# Design review of a minibinder against a DUF1203 protein

The site on this DUF1203 domain-containing protein from Aspergillaceae posed a problem of mixed chemistry. Its strands and loops presented aliphatic and aromatic side chains close to charged ones, so a binder had to cover a greasy surface while accommodating the polar groups around it. All structures and effects described here came from a structure prediction model and its assessment of the interface, and none was confirmed by experiment.

Target sequence: MLKFTPLPTPLPPTPESNPTTHIKQVTHANSFPCRNCLQDGLPGEEMLLLTYNPFPSPSSSSSTSPYTVPSPIYIHRTPCAKYQCNGSVPEQQRKRLVAVRAYDAEQMMVGFAVVKGEELARKARELFGDEGVRFLFVHYAGPGCFAVRIDRGEEEEEEEEEEEEEE

Starting binder, a helical design of 85 residues: GLGNFSPRQRRVLQAGQQLFQDLMEELAEAFEEGDRQEAAETLAMIIELLAIMRMFAHQHGNAEAEQEAEEMIQEFQRMLAEVRS

Predicted complex (target, then binder):
Amino acid sequence: MLKFTPLPTPLPPTPESNPTTHIKQVTHANSFPCRNCLQDGLPGEEMLLLTYNPFPSPSSSSSTSPYTVPSPIYIHRTPCAKYQCNGSVPEQQRKRLVAVRAYDAEQMMVGFAVVKGEELARKARELFGDEGVRFLFVHYAGPGCFAVRIDRGEEEEEEEEEEEEEE
Amino acid sequence: GLGNFSPRQRRVLQAGQQLFQDLMEELAEAFEEGDRQEAAETLAMIIELLAIMRMFAHQHGNAEAEQEAEEMIQEFQRMLAEVRS
């Protein structure tokens, strides 16, 4: 099962506390994908445009991978519900052309694909067939901005109820 | 081509090259049919694939492959602009 991970909590600060965050009006459908709820902003809504680095922060003095660069992203200005992963590809990605970039534990790219979003889940499972792949990033084609992180869904041990024998 | 890649890296490159060839065939079909929308979509996929391959080449220190990918991206971007005009 694939785990689609939105932005972590807490979300980046509001414009009132961070002047480098820009407010943008949504002018067109499907052009302002929010990374918290993983839904597109609707015309008439406001989005925050900000710089975000999706890579984990190891305690190294600097990134050695050329891929650990920040990306501009959108989030809703008005608080929105964090996306809850249900194992399905979010519609935000399903309807777009996406790039998938596979990374190892050192955050070096070791695989990639470009697919229509309808094929994203199948391609992601294929990339995860390589045991060296630690995580994936999805980027939207065109501007190339970071969209979402994908991890292997752990096989959740639904711990079987260990029933004490009644006898 | 160069023998500087590990077997795993070569598999990634082969997959990328195969996808590139498949997209080129789709592009040729779109042009033959006069389907400008499909041609533009296919060109966008080719450009994105080449951008990833450029980053892969950069990651592994292959400046020649990186430069070739950059030049191809520019060529396909010009073609995409023509299809959209």

At the start, binder helix 2 supplied most of the interface. Its M45 and E48 lay against the target surface around L97, A99 and V114, while its L49, I52 and M53 gathered on target F112. Farther along, binder M55, F56 and Q59 met the target loop containing Y67. From helix 1, binder V12 rested on target V110, G111 and F112, and binder R8 formed a salt bridge with target D130. Each trial edited the binder and was compared with the baseline, meaning the best design up to that point.

Trial 1. L19N, in helix 1, was predicted to be strongly beneficial. The leucine had only grazed target V114, whereas the asparagine made a hydrogen bond to that residue's backbone. Elsewhere, binder E38 gained a salt bridge with target K116, and binder L49 came to rest against target V114. A short, neutral amide suits an exposed strand backbone, and this bond may have settled the helices into a better position. L19N entered the baseline.

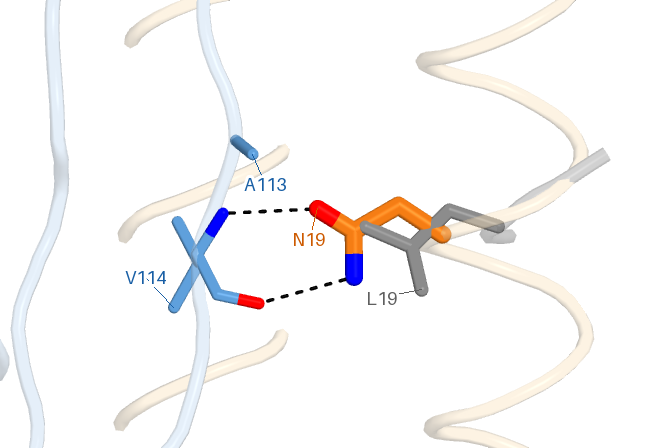
L19N beside target A113 and V114, with the old side chain in gray, the new one in orange and target residues in blue. Here and below, any dashes link polar atoms that lie close in one sampled model; a bond that most other predictions lack is treated as absent in the text.

Trial 2. R11N, also in helix 1, was predicted to be neutral. Neither the arginine nor the asparagine kept up a contact with the target, which probably explains why shortening the side chain and removing its charge mattered so little. The baseline kept R11.

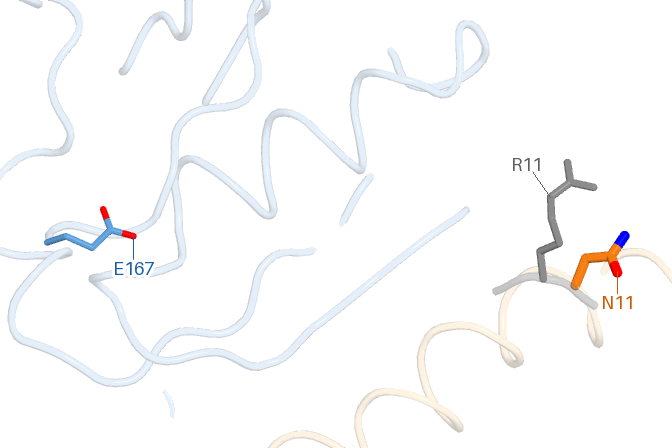
R11N, shown with target E167.

Trial 3. The paired edits R11V/E41R had no appreciable predicted effect. Binder position 11 again had no lasting partner. In helix 2, the arginine at position 41 lay against target L97, as the glutamate had. Both side chains have methylene groups that can cover a leucine, so this contact may have been indifferent to the charge at the tip, although E41R was not tested alone. Neither edit was carried forward.

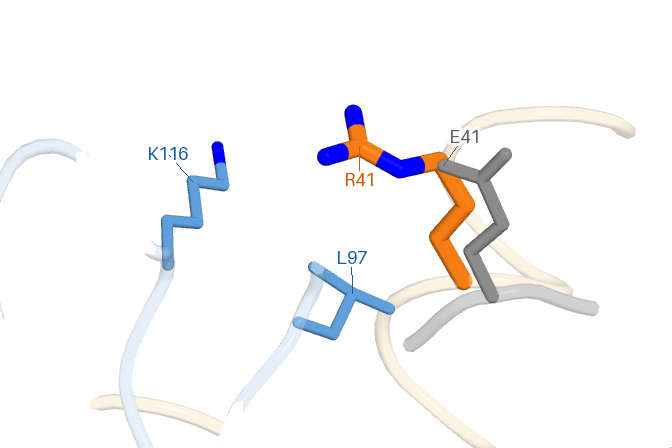
E41R near target L97 and K116.

Trial 4. For N19D, the predicted effect was strongly negative. The hydrogen bond to the backbone of target V114 disappeared, and the aspartate merely brushed target F112 and A113. Helix 2 suffered too: binder E41 left target L97, binder E48 lost its salt bridge with target R101, and binder F56 came away from target M109. Aspartate has nearly the shape of asparagine, but it is charged and its side chain cannot donate a hydrogen bond, so the cause was probably chemistry more than size. N19 stayed.

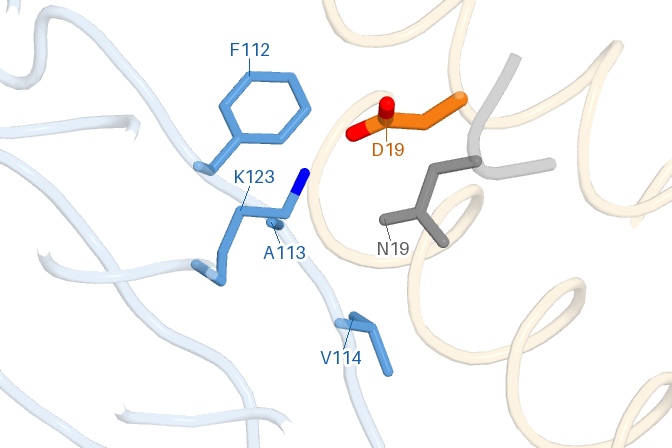
N19D with target F112, A113, V114 and K123.

Trial 5. E41Y was predicted to be deleterious. The tyrosine preserved the glutamate's contact with target L97, added a hydrogen bond to that residue's backbone and reached target A141. However, binder E38 lost its salt bridge with target K116, and binder E48 no longer lay against target A141. The ring seems to have made its new contacts at the expense of more useful ones nearby. The edit was dropped.

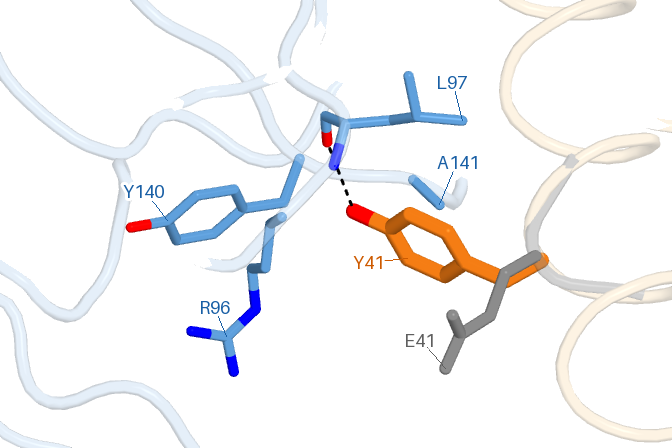
E41Y among target R96, L97, Y140 and A141, with the old binder laid onto the new pose.

Trial 6. N19E had a large negative predicted effect. The glutamate still formed a hydrogen bond to the backbone of target V114 and also leaned on target A113, so the contacts alone did not explain the result. Taken with N19D, it suggested that a carboxylate was costly to strip of water against this strand, even when it found a bonding partner. The baseline again retained N19.

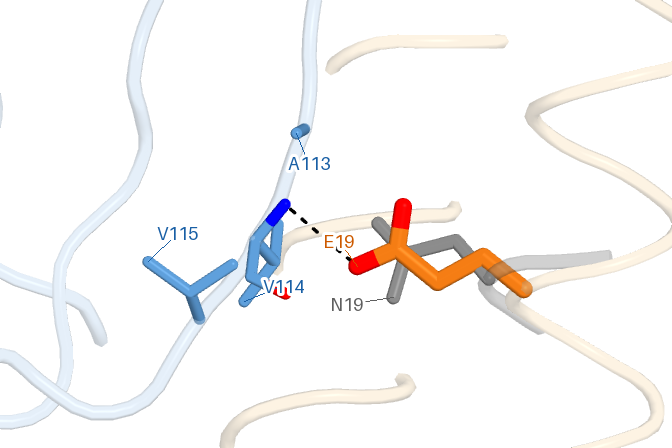
N19E alongside target A113, V114 and V115.

Trial 7. Together, L13W/A51R were predicted to be beneficial. Position 13 in helix 1 had no persistent target contact as either leucine or tryptophan. At position 51 in helix 2, the alanine had made none, and the arginine only just reached the target loop at G142. So faint a contact offered little explanation, and neither edit could be credited separately. Both were carried into the baseline.

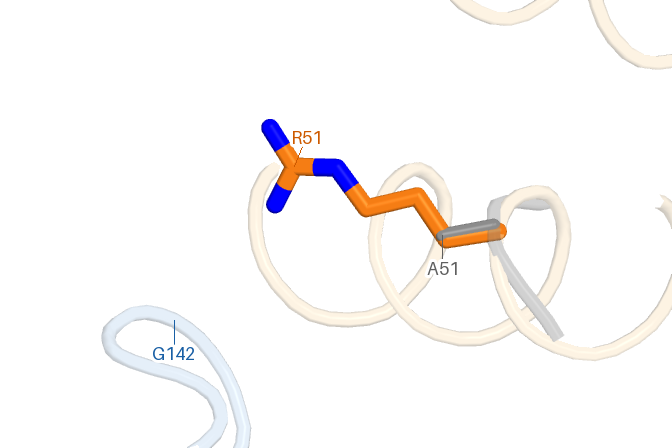
A51R near target G142.

Trial 8. The predicted effect of I52Y, in helix 2, was negative. The isoleucine had sat against target M109 and F112. The tyrosine kept those partners, extended to target A99, R101 and V114, and hydrogen-bonded to that arginine. Meanwhile, binder E48 lost its salt bridge with target R101, and binder Q59 lost both its contact with target M108 and its hydrogen bond to the backbone of target M109. The larger ring probably crowded the middle of the interface and competed for the arginine. I52 remained.

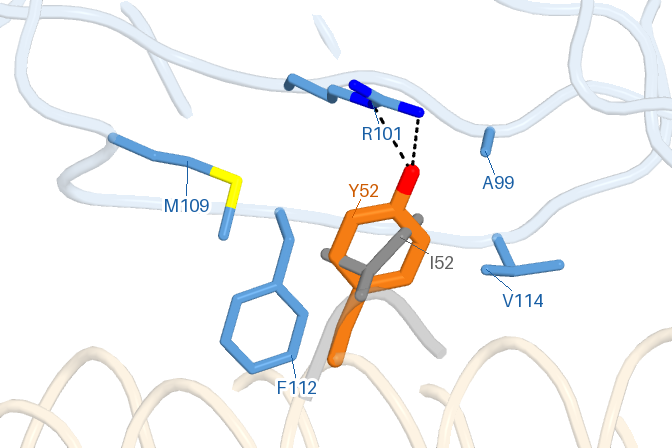
I52Y among target A99, R101, M109, F112 and V114.

Trial 9. H60Q, toward the end of helix 2, came out neutral in the prediction. Histidine and glutamine each only skimmed target M109. Exchanging one medium-sized polar side chain for another apparently neither made nor broke anything of value, and the baseline was unchanged.

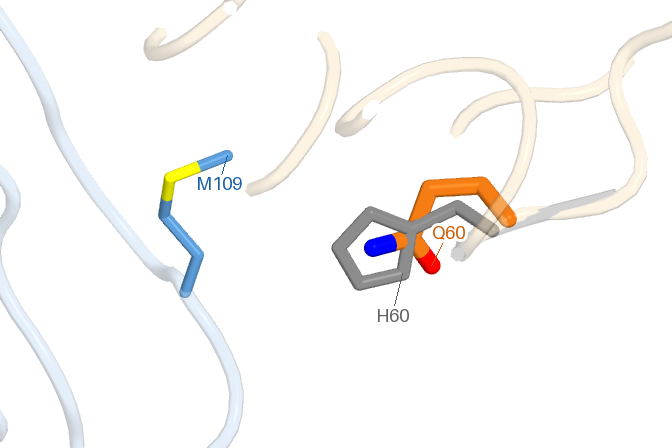
H60Q beside target M109.

Trial 10. G16L, in helix 1, was predicted to be strongly deleterious. The glycine had made only glancing contact with target F112, whereas the leucine pressed against the ring, and the binder shifted on the target. Binder V12 lost target V110 and F112, and binder E41 lost target L97. New contacts arose from binder L23, E26 and M45 to target V114, K116 and V98, respectively, but did not compensate. The likely reading was that glycine, having no side chain, left the room that target F112 needed for helix 1 to lie close. G16 was kept.

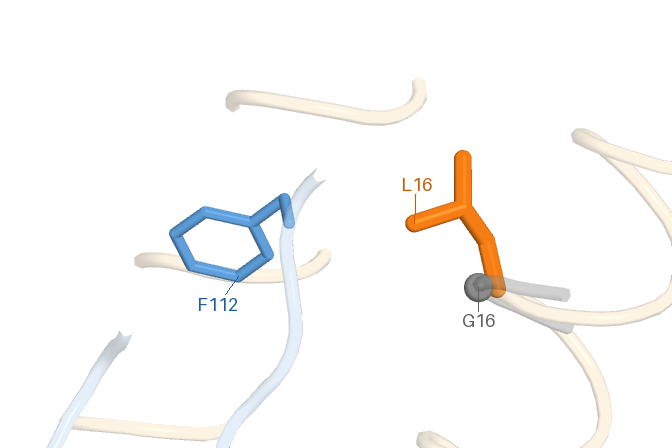
G16L against target F112.

Trial 11. H60Y had a positive predicted effect. Where the histidine had scarcely met target M109, the tyrosine hydrogen-bonded to that residue's backbone and lay against target M108. Tyrosine combines a broad ring, a good partner for methionine, with a hydroxyl at its far end. That combination plausibly let it engage a loop that histidine and glutamine had hardly reached. H60Y joined the baseline.

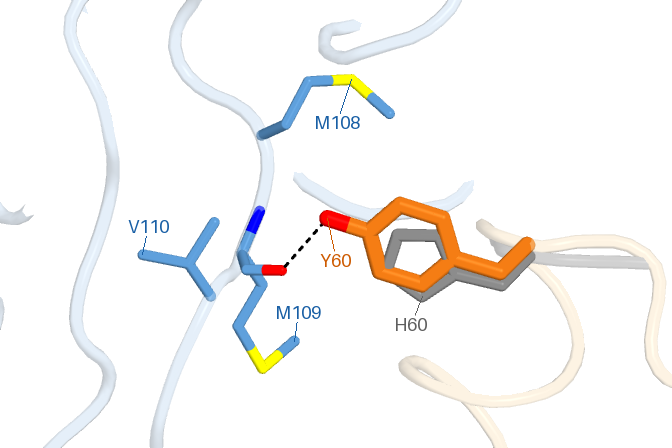
H60Y with target M108, M109 and V110.

Trial 12. M45W, in helix 2, was predicted to be deleterious. The methionine had stretched across target L97, V114, V115 and K116. The tryptophan kept target L97 and V114 but exchanged the others for target V98, A99, Y140 and A141. Binder F56 gained a contact with target V110, but binder E38 lost its salt bridge with target K116, and binder E41 and E48 parted from target L97 and A99, respectively. The rigid indole probably displaced neighbours that the flexible methionine had accommodated. The edit was not retained.

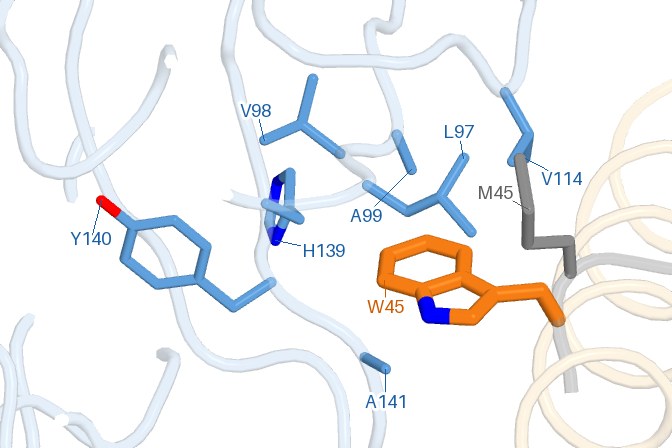
M45W among target L97, V98, A99, V114, H139, Y140 and A141.

Trial 13. V83M, in helix 3, was predicted to be neutral. Neither side chain engaged the target in any sustained way. Binder R8 lost its contact with target V110, at no evident cost. The baseline kept V83.

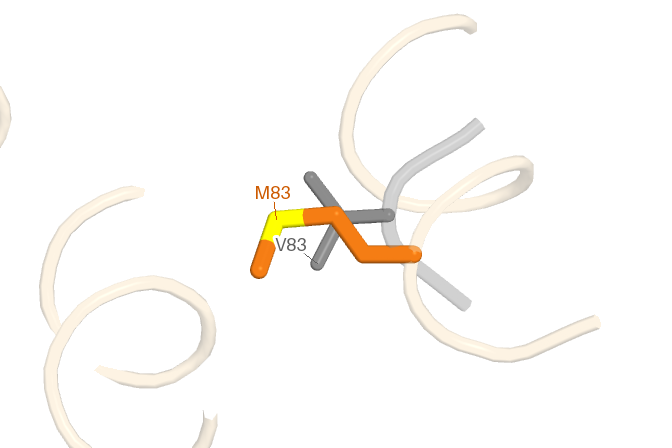
V83M, with no target residue close enough to be drawn.

Trial 14. With I52K, the predicted effect was strongly negative. The lysine still lay against target F112, but it gave up the isoleucine's contact with target M109 and brought a positive charge up against target R101. The salt bridge between binder E48 and that arginine was lost, as it had been with tyrosine. Repulsion between like charges, added to poorer hydrophobic coverage, was the likely cause. The edit was discarded.

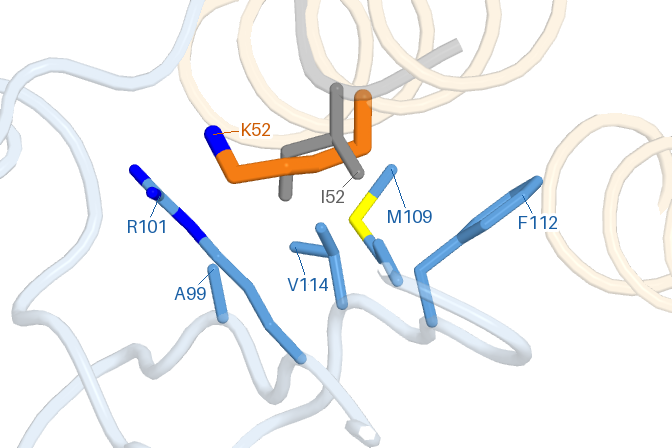
I52K with target A99, R101, M109, F112 and V114.

Trial 15. I52V left the prediction essentially unchanged. Valine met target M109 and F112 just as isoleucine had. Set beside the tyrosine and lysine results, this suggested that the position suited a compact, branched hydrophobic side chain and could spare a carbon. The baseline retained I52.

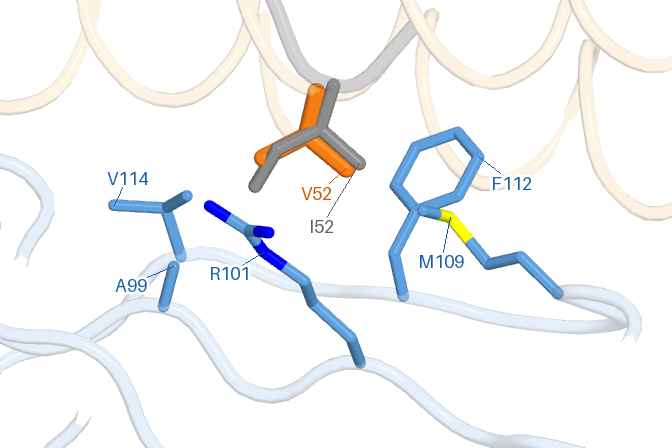
I52V beside target A99, R101, M109, F112 and V114.

The best design overall was the baseline established in trial 11, carrying L13W/L19N/A51R/H60Y. Relative to the start, these edits were together predicted to be strongly beneficial, and the interface was modelled with confidence.

Final binder: GLGNFSPRQRRVWQAGQQNFQDLMEELAEAFEEGDRQEAAETLAMIIELLRIMRMFAHQYGNAEAEQEAEEMIQEFQRMLAEVRS

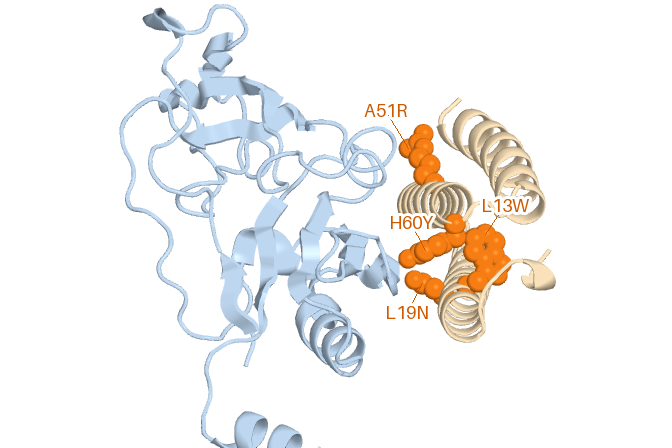
The whole final complex, with the target in pale blue, the binder in pale orange and the side chains that differ from the start as orange spheres.

The predictions favored a binder that covered the target's hydrophobic strands with moderately sized side chains and added hydrogen bonds to its exposed backbone. In the core, binder V12, L49, I52, M53 and F56 surrounded target F112, while binder M45 bridged target L97 and the strand around target V114. Binder position 52 did best with isoleucine or valine, position 45 with flexible methionine, and position 16 with glycine. The clearest gain came from a neutral amide at binder position 19, facing the backbone of target V114. Tyrosine at binder position 60 added a hold on target M108 and M109, alongside binder Q59. Binder R8, E38 and E48 supplied charges complementary to target D130, K116 and R101, respectively. Binder W13 and R51 were favored as a pair for unclear reasons, and binder positions 11 and 83 tolerated the substitutions tried.

The predictions argued against an acidic side chain at binder position 19, a positive charge at position 52, and added bulk at positions 16, 41, 45 and 52. At those crowded positions, larger residues made new contacts of their own while established ones nearby disappeared, so the favored designs were those that left the surrounding packing and salt bridges intact.